# Side-chain swaps in a minibinder against a Piscirickettsia salmonis toxin

The binder covered a patch of the Piscirickettsia salmonis toxin where strands carrying hydrophobic side chains met polar loops and helices rich in lysine and arginine. It was a minibinder of 70 residues. Every structure and binding effect described here was computed, not measured.

Target sequence: MHIEWSEEKNKKLKAERGFSFEDVVAAISLGKLLDNRAHPNPEYQHQNIAVVNIEGYAVMVPYVTKEDGTLFLKTAYPSRKATKHYLGEGDD

Starting binder sequence: GNSGNSPYIPLDEDEIKALVKKKGDASKLTFLDIMDDYFGAMFEAQKAGIPLSLAEKEAIAQAIIDRYLN

Co-folded model of the target and the binder:
């Protein structure tokens, strides 16, 4: 699986959010993908928003799939609402 | 393509920040609330298979901004 991003955007993420696209990739490799349901319309299955657990937050990751199968990550934004929905506030 | 060819990809943080600046200034907490509402709406549209043009994405963002800055 090939994953790419803008290095300029990655620098902003590191500076502003304290995490990076490398952290997104690492979380996916550790099985922390919370949601990546395929789009039902085949014309749009190359555009998706993944939800990834990074250090207890649900991070929304819009991406496009290039024709060669490479995923291009557009951004990664932690969502308080998604954290509540996917990870909850309670224990067990 | 261009930004008009991405009906299920949200405007990013920098684009939303630019729209906020056209309306006025927002505190950091208010900007985070705007972003949370915006990305939530975009996620729901993507889940529902509802394509959004650039103009529609901007209109949704602007409506959210107006709720917080008006």
């Amino acid at each position: 699986m090939h994953i790419e991003w803008s290095e300029e955007k990655n620098k902003k993420l590191k500076a502003e959010r304290g995490f990076s696209f490398e952290d997104v990739v690492a979380a996916i490799s550790l099985g922390k993908l919370l949601d990546n349901r395929a789009h039902p319309n085949p014309e749009y299955q190359h555009q998706n928003i993944a939800v990834v657990n990074i250090e207890g937050y649900a991070v929304m990751v819009p991406y496009v799939t290039k024709e060669d199968g490479t995923l291009f990550l557009k951004t990664a934004y932690p969502s308080r609402k998604a954290t509540k929905h996917y990870l909850g506030e309670g224990d067990d | 393509g261009n930004s008009g060819n991405s009906p299920y990809i949200p405007l990013d943080e920098d684009e939303i920040k630019a729209l906020v600046k056209k309306k006025g200034d927002a505190s950091k907490l208010t900007f985070l609330d705007i972003m949370d509402d915006y990305f939530g709406a975009m996620f729901e549209a993507q889940k529902a298979g509802i394509p959004l043009s650039l103009a529609e994405k901007e209109a949704i963002a602007q409506a959210i901004i107006d709720r917080y800055l008006n």

In the starting model, the binder's loop from P7 to P10 lay around target Q47, and its first helix paired D12 and D14 with target lysines. Its second helix set M35, F39 and F43 on the surface running from target Y77 to I49, while binder D33, D36 and D37 faced target R80 and K81. Each variant was compared with the parent sequence, meaning the best design up to that point.

## Variant 1

Swapping D to N at position 37 and F to L at position 43 greatly reduced predicted binding. Binder D37 had formed a salt bridge with target K81, and F43 had rested on target I49, V51 and M60. The variant could not be placed reliably, and either the lost charge or the smaller hydrophobic group may have been responsible.

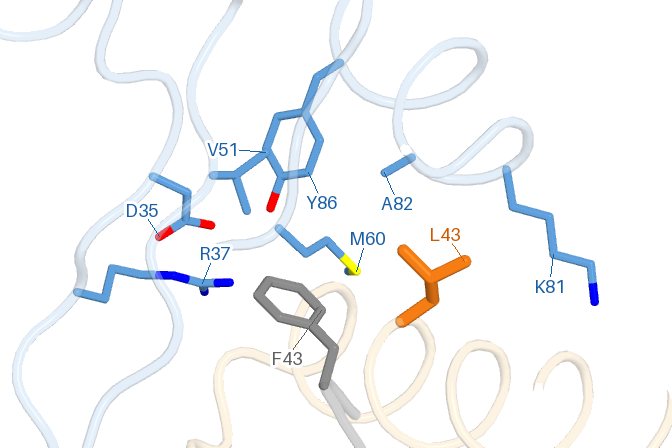
F to L at position 43 is overlaid on the parent's pose, with the old side chain gray, the new one orange, and target residues including R37, V51 and M60 blue. Each close-up shows one of several predicted models, with close polar atoms joined by dashes; some don't hold up in repeat predictions, and the text doesn't count them.

## Variant 2

I to Y at position 9, with D to L at position 36, was predicted to be strongly deleterious. Binder I9 had touched target Q47, P62 and V64, while D36 had formed hydrogen bonds along target S79 to K81 and a salt bridge with R80. Leucine can make neither kind of bond, but no dependable pose emerged, and the swaps were not separated.

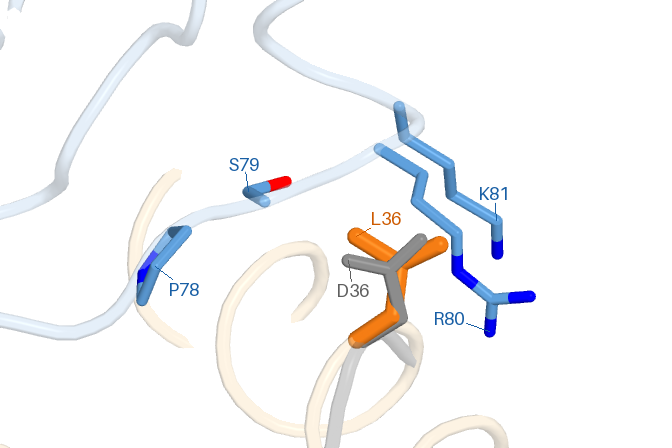
D to L at position 36 is overlaid on the parent's pose beside target S79, R80 and K81.

## Variant 3

With I to D at position 9, predicted binding was improved. The new D9 only grazed target H46, and the binder shifted. Its loop gave up packing on target H39 and I49, while binder P10 reached target Q47, L32 met target P78, and D36 hydrogen-bonded to target Y77. The benefit plausibly came from this repositioning. The variant became the parent sequence.

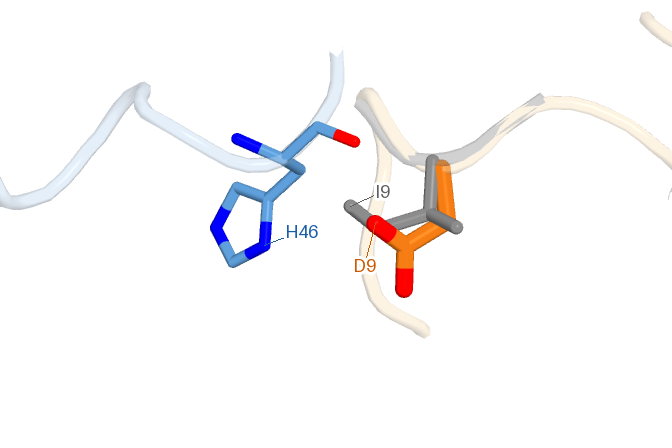
I to D at position 9 appears near target H46, with the old binder overlaid on the new pose.

## Variant 4

Predicted binding was sharply reduced by D to N at position 33 together with D to F at position 36. Binder D33 had paired with target R80, and D36 had hydrogen-bonded to target Y77 and S79. The new pose was uncertain, but removing both carboxylates probably left a poor match for this basic patch.

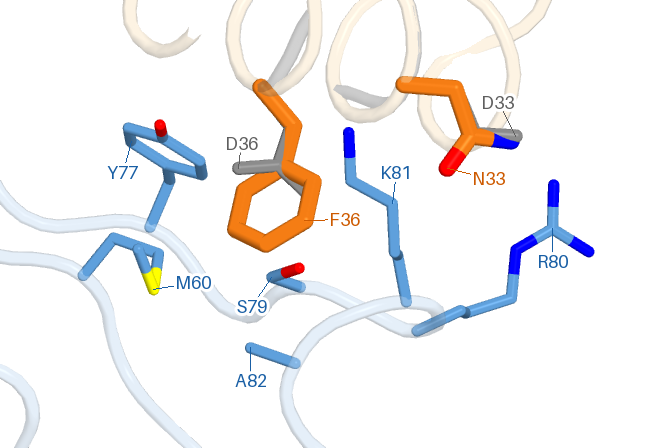
D to F at position 36 and D to N at position 33 are overlaid on the parent's pose near target Y77, S79 and R80.

## Variant 5

The pairing of P to F at position 10 and Q to R at position 46 was predicted to be highly deleterious. Binder P10 had leaned on target Q47, and binder Q46 had hydrogen-bonded to the backbone of the same target loop. Without a trustworthy pose, the contacts could not show which change mattered.

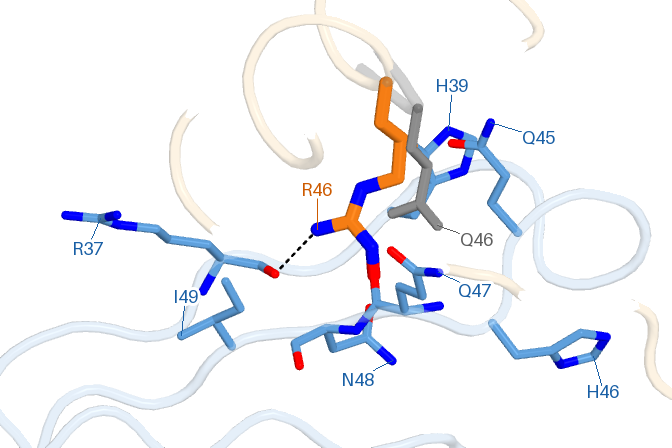
Q to R at position 46 is shown among target H39, H46 and Q47.

## Variant 6

L to Y at position 32, with K to T at position 47, was predicted to be beneficial. Binder L32 had reached only target P78, whereas Y32 also lay against target R17 and Y77. Binder position 47 skimmed target H39 before and after. The broader aromatic contact was a plausible cause, though this variant did not isolate it. Both swaps entered the parent sequence.

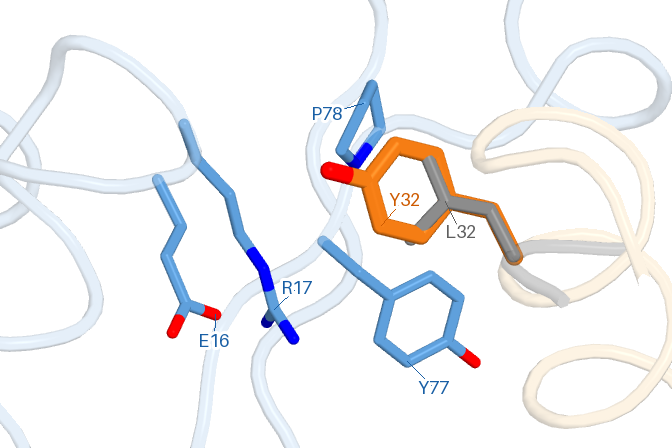
L to Y at position 32 is shown beside target R17, Y77 and P78.

## Variant 7

On its own, Q to R at position 46 greatly reduced predicted binding. Binder Q46 had nestled against target Q47 and hydrogen-bonded to its backbone, but arginine only brushed that loop. Binder D36 also lost its hydrogen bond to target Y77. The longer, charged side chain seemed to fit less well than a neutral amide.

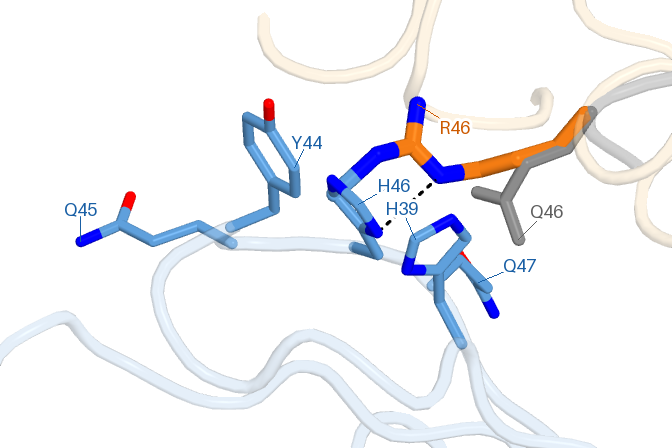
Q to R at position 46 appears next to target Y44, H46 and Q47.

## Variant 8

Predicted binding was essentially unchanged by E to D at position 13 and T to E at position 47. Binder D13 kept the glutamate's salt bridges to target K9 and R17 and its hydrogen bond to target T75, suggesting that either acid could reach. Binder E47 settled against target H39 and binder D14 paired with target K12, without net benefit. The parent sequence was retained.

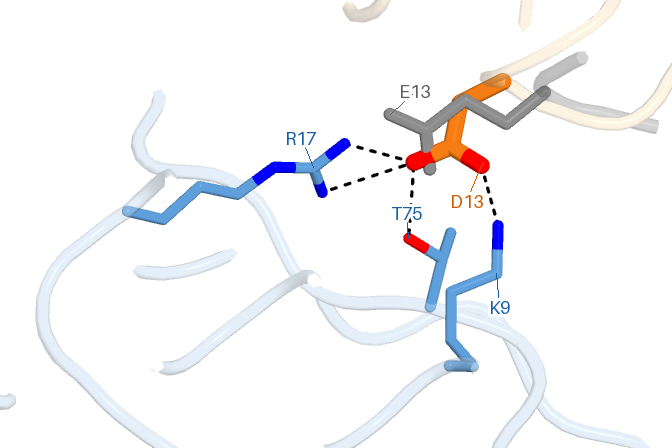
E to D at position 13 is shown with target K9, R17 and T75.

## Variant 9

Combining E to D at position 13 with F to A at position 39 reduced predicted binding. Binder D13 again kept its partners. Binder F39 had covered target P62, T75 and Y77, whereas alanine scarcely reached the surface, and new salt bridges from binder D12 and D14 did not compensate. The missing ring was the likelier cause, although that swap was never tried alone.

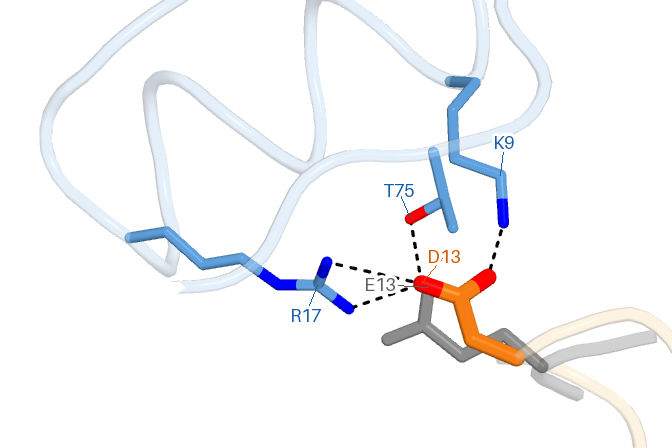
Target K9, R17 and T75 are drawn around the swap of E to D at position 13.

## Variant 10

The single swap of P to L at position 10 was predicted to be strongly deleterious. Proline had sat against target Q47, but leucine found no lasting contact. The pose moved, and binder Q46 lost its packing against target Q47 too. Proline restricts the backbone, so it may have held the binder's loop in a useful shape.

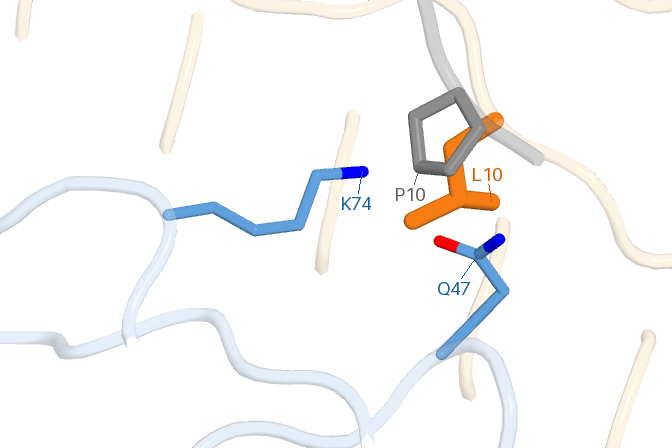
P to L at position 10 is shown with target Q47 and K74.

## Variant 11

Changing Y to M at position 32 left predicted binding much reduced. Binder Y32 had spanned target R17, Y77 and P78, and methionine kept only R17. A slender, flexible chain apparently could not replace a flat ring at this site.

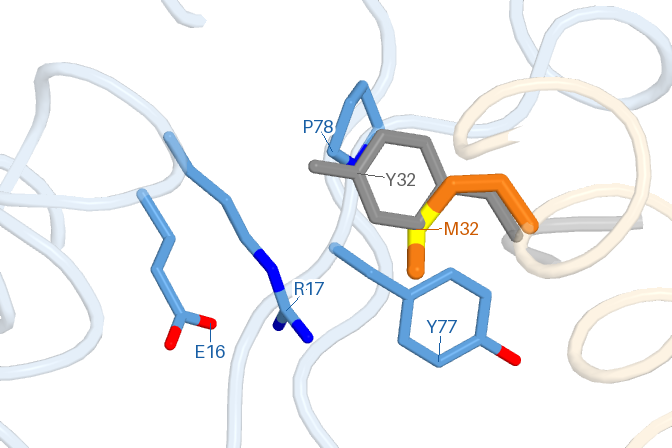
Y to M at position 32 appears beside target R17, Y77 and P78.

## Variant 12

Together, P to L at position 10 and E to W at position 13 were predicted to be severely deleterious. No reliable pose was found. Tryptophan could not reproduce the salt bridges from binder E13 to target K9 and R17, but the proline swap had already been costly alone, so tryptophan's share remained unknown.

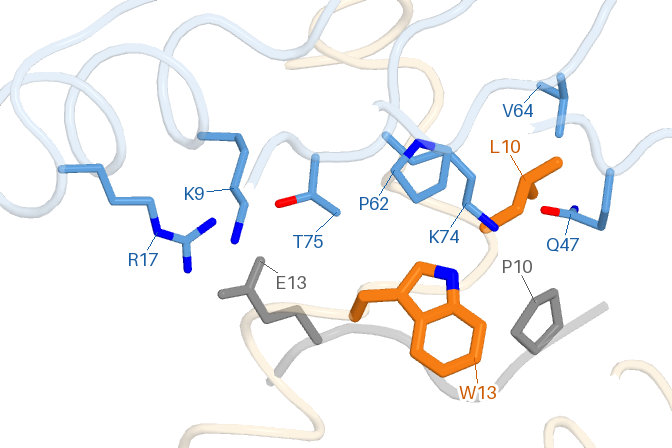
P to L at position 10 and E to W at position 13 are overlaid on the parent's pose near target K9, R17, Q47 and T75.

## Variant 13

Predicted binding was improved by D to I at position 9 and T to K at position 47, both returns to starting residues. Binder D9 had hardly met target Q47, whereas I9 lay along target Q45, H46 and Q47, and binder P7 regained target Y44. Binder position 47 stayed marginal, while F39 lost its packing on target T75.

Isoleucine now had different neighbors from those at the start, which may explain why removing it and later restoring it both accompanied gains, though lysine could also have contributed. This variant became the parent sequence.

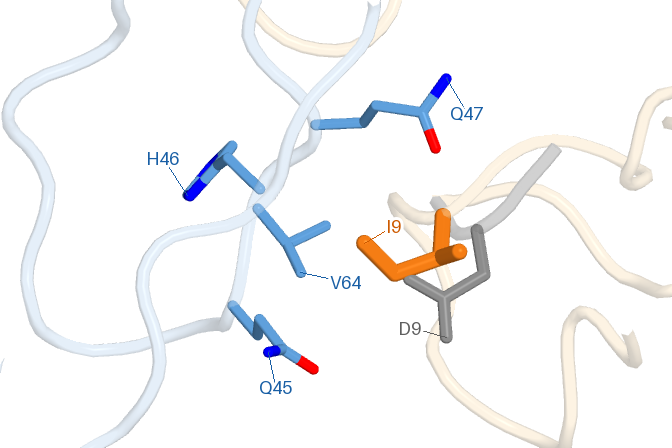
D to I at position 9 is shown with target Q45, H46 and Q47.

## Variant 14

M to H at position 35 was predicted to be highly deleterious. Binder M35 had pressed against target Y77, and the variant had no well-defined placement. Histidine is more polar and less flexible than methionine, and probably suited that aromatic surface poorly.

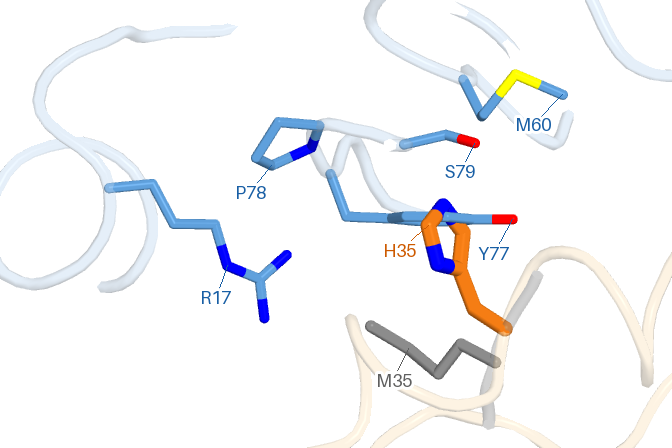
M to H at position 35 is overlaid on the parent's pose near target M60, Y77 and P78.

## Variant 15

Swapping S to Q at position 6 and D to W at position 33 sharply reduced predicted binding. Binder S6 had only skimmed target Q45, while D33 had formed a salt bridge with target R80. Losing that charge pair was a reasonable explanation, but the pose was uncertain and neither swap was tested alone.

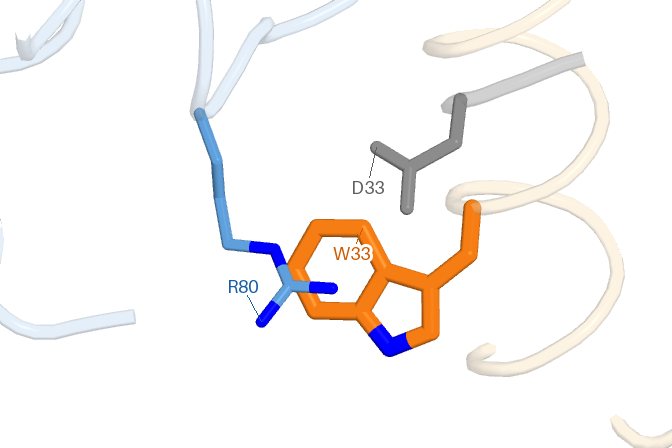
D to W at position 33 appears beside target R80.

## Variant 16

With I to E at position 9 and F to M at position 43, predicted binding was greatly reduced. Binder E9 lost isoleucine's packing along target Q45 to Q47 and merely grazed target K74, and binder P7 left target Y44. Binder M43 kept target R37 and traded A38 for Q47 and I49. Either the loosened loop or the missing ring could have outweighed these new contacts.

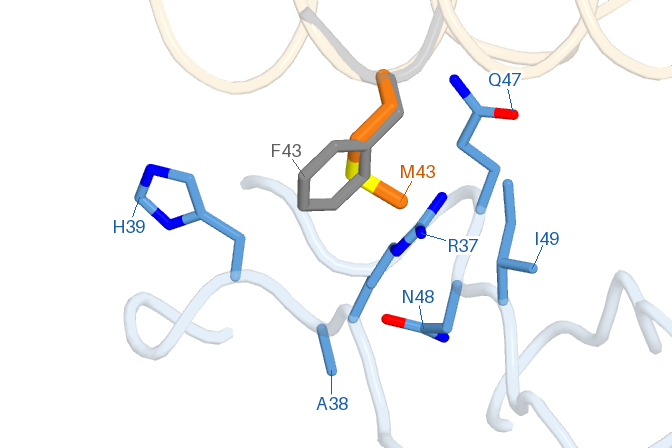
F to M at position 43 is shown among target R37, A38, Q47 and I49.

## Variant 17

A strongly deleterious effect was predicted for M to Q at position 35 with F to E at position 43. Binder M35 had contacted target Y77, and F43 had lain over target R37 and A38. Both swaps put polar groups at packing positions, a plausible cost, but the model gave no credible pose to confirm it.

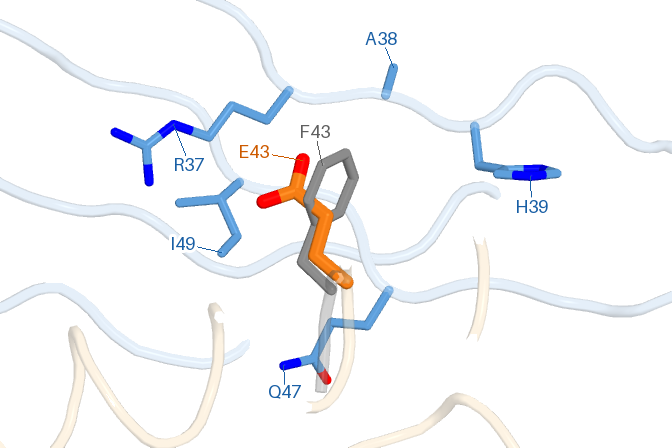
F to E at position 43 is overlaid on the parent's pose near target R37, A38 and I49.

## Variant 18

Taken alone, P to F at position 10 greatly reduced predicted binding. Phenylalanine kept proline's contact with target Q47, added a backbone hydrogen bond to it and reached target I49, so the contacts did not explain the loss. As with leucine, giving up proline's backbone constraint may have been the cost.

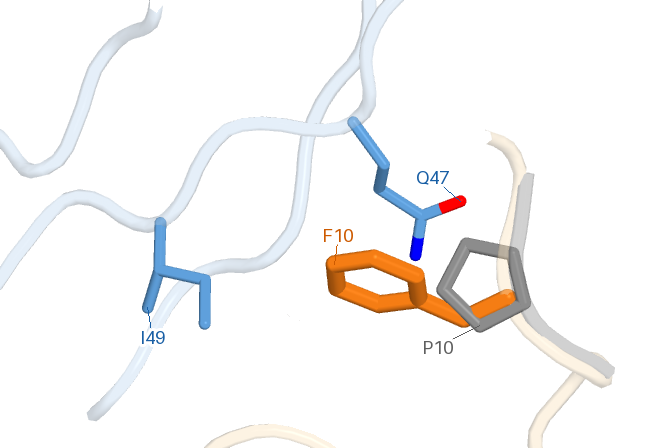
P to F at position 10 is shown with target Q47 and I49.

## Variant 19

K to M at position 28 was predicted to be severely deleterious. Binder K28 had donated a hydrogen bond to the backbone of target E16. Methionine, which lacks the amino group, held no stable contact, and binder F43 also lost target A38. The lysine may have helped keep the second helix in position.

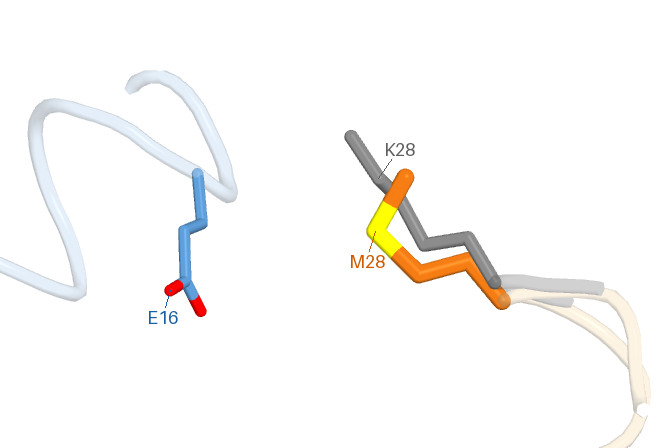
K to M at position 28 appears beside target E16.

## The resulting design

Variant 13 was the best design overall, with predicted binding greatly improved over the start.

Final binder sequence: GNSGNSPYIPLDEDEIKALVKKKGDASKLTFYDIMDDYFGAMFEAQKAGIPLSLAEKEAIAQAIIDRYLN

Because positions 9 and 47 had reverted, it differed from the start only by L to Y at position 32, so this comparison isolated that swap. In the confidently modelled final complex, binder Y32 lay against target R17, Y77 and P78 and also hydrogen-bonded to R17. Unchanged residues had found new partners as well, with binder F43 moving from target I49, V51 and M60 to R37 and A38.

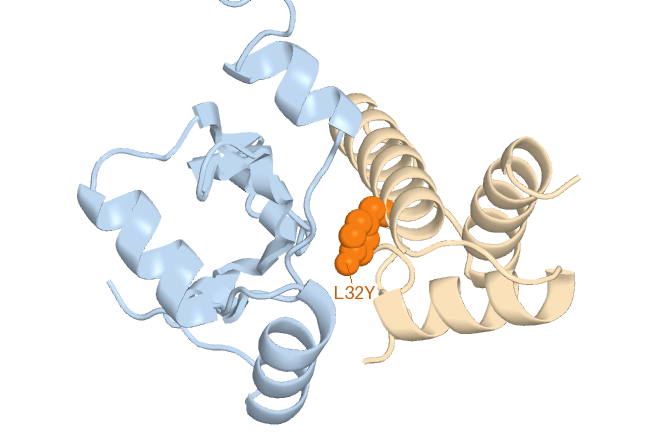
The final complex shows the target in pale blue and the binder in pale orange, with the swap of L to Y at position 32 as orange spheres.

## What this target wanted from a binder

The predictions favored aromatic and hydrophobic packing around target Y77, supplied by binder Y32, M35 and probably F39. They also favored acids facing the target's basic residues, with binder D33 at target R80, D37 at target K81, and E or D at position 13 near target K9 and R17. Binder D36 added hydrogen bonds to target Y77 and S79. The evidence for these acids, and for F39 and F43, came only from paired swaps and was less certain.

Toward the edges, single swaps favored the binder's rigid proline at position 10, its hydrogen-bonding lysine at 28 and its neutral glutamine at 46. The preference at binder position 9 appeared to depend on the pose, with isoleucine in the best design, and position 47 seemed tolerant.

The predictions argued against large hydrophobic residues at binder position 10, methionine at 28 or 32, histidine at 35 and arginine at 46. More tentatively, they disfavored removing the interface's acids or phenylalanine rings, even when new contacts appeared in exchange.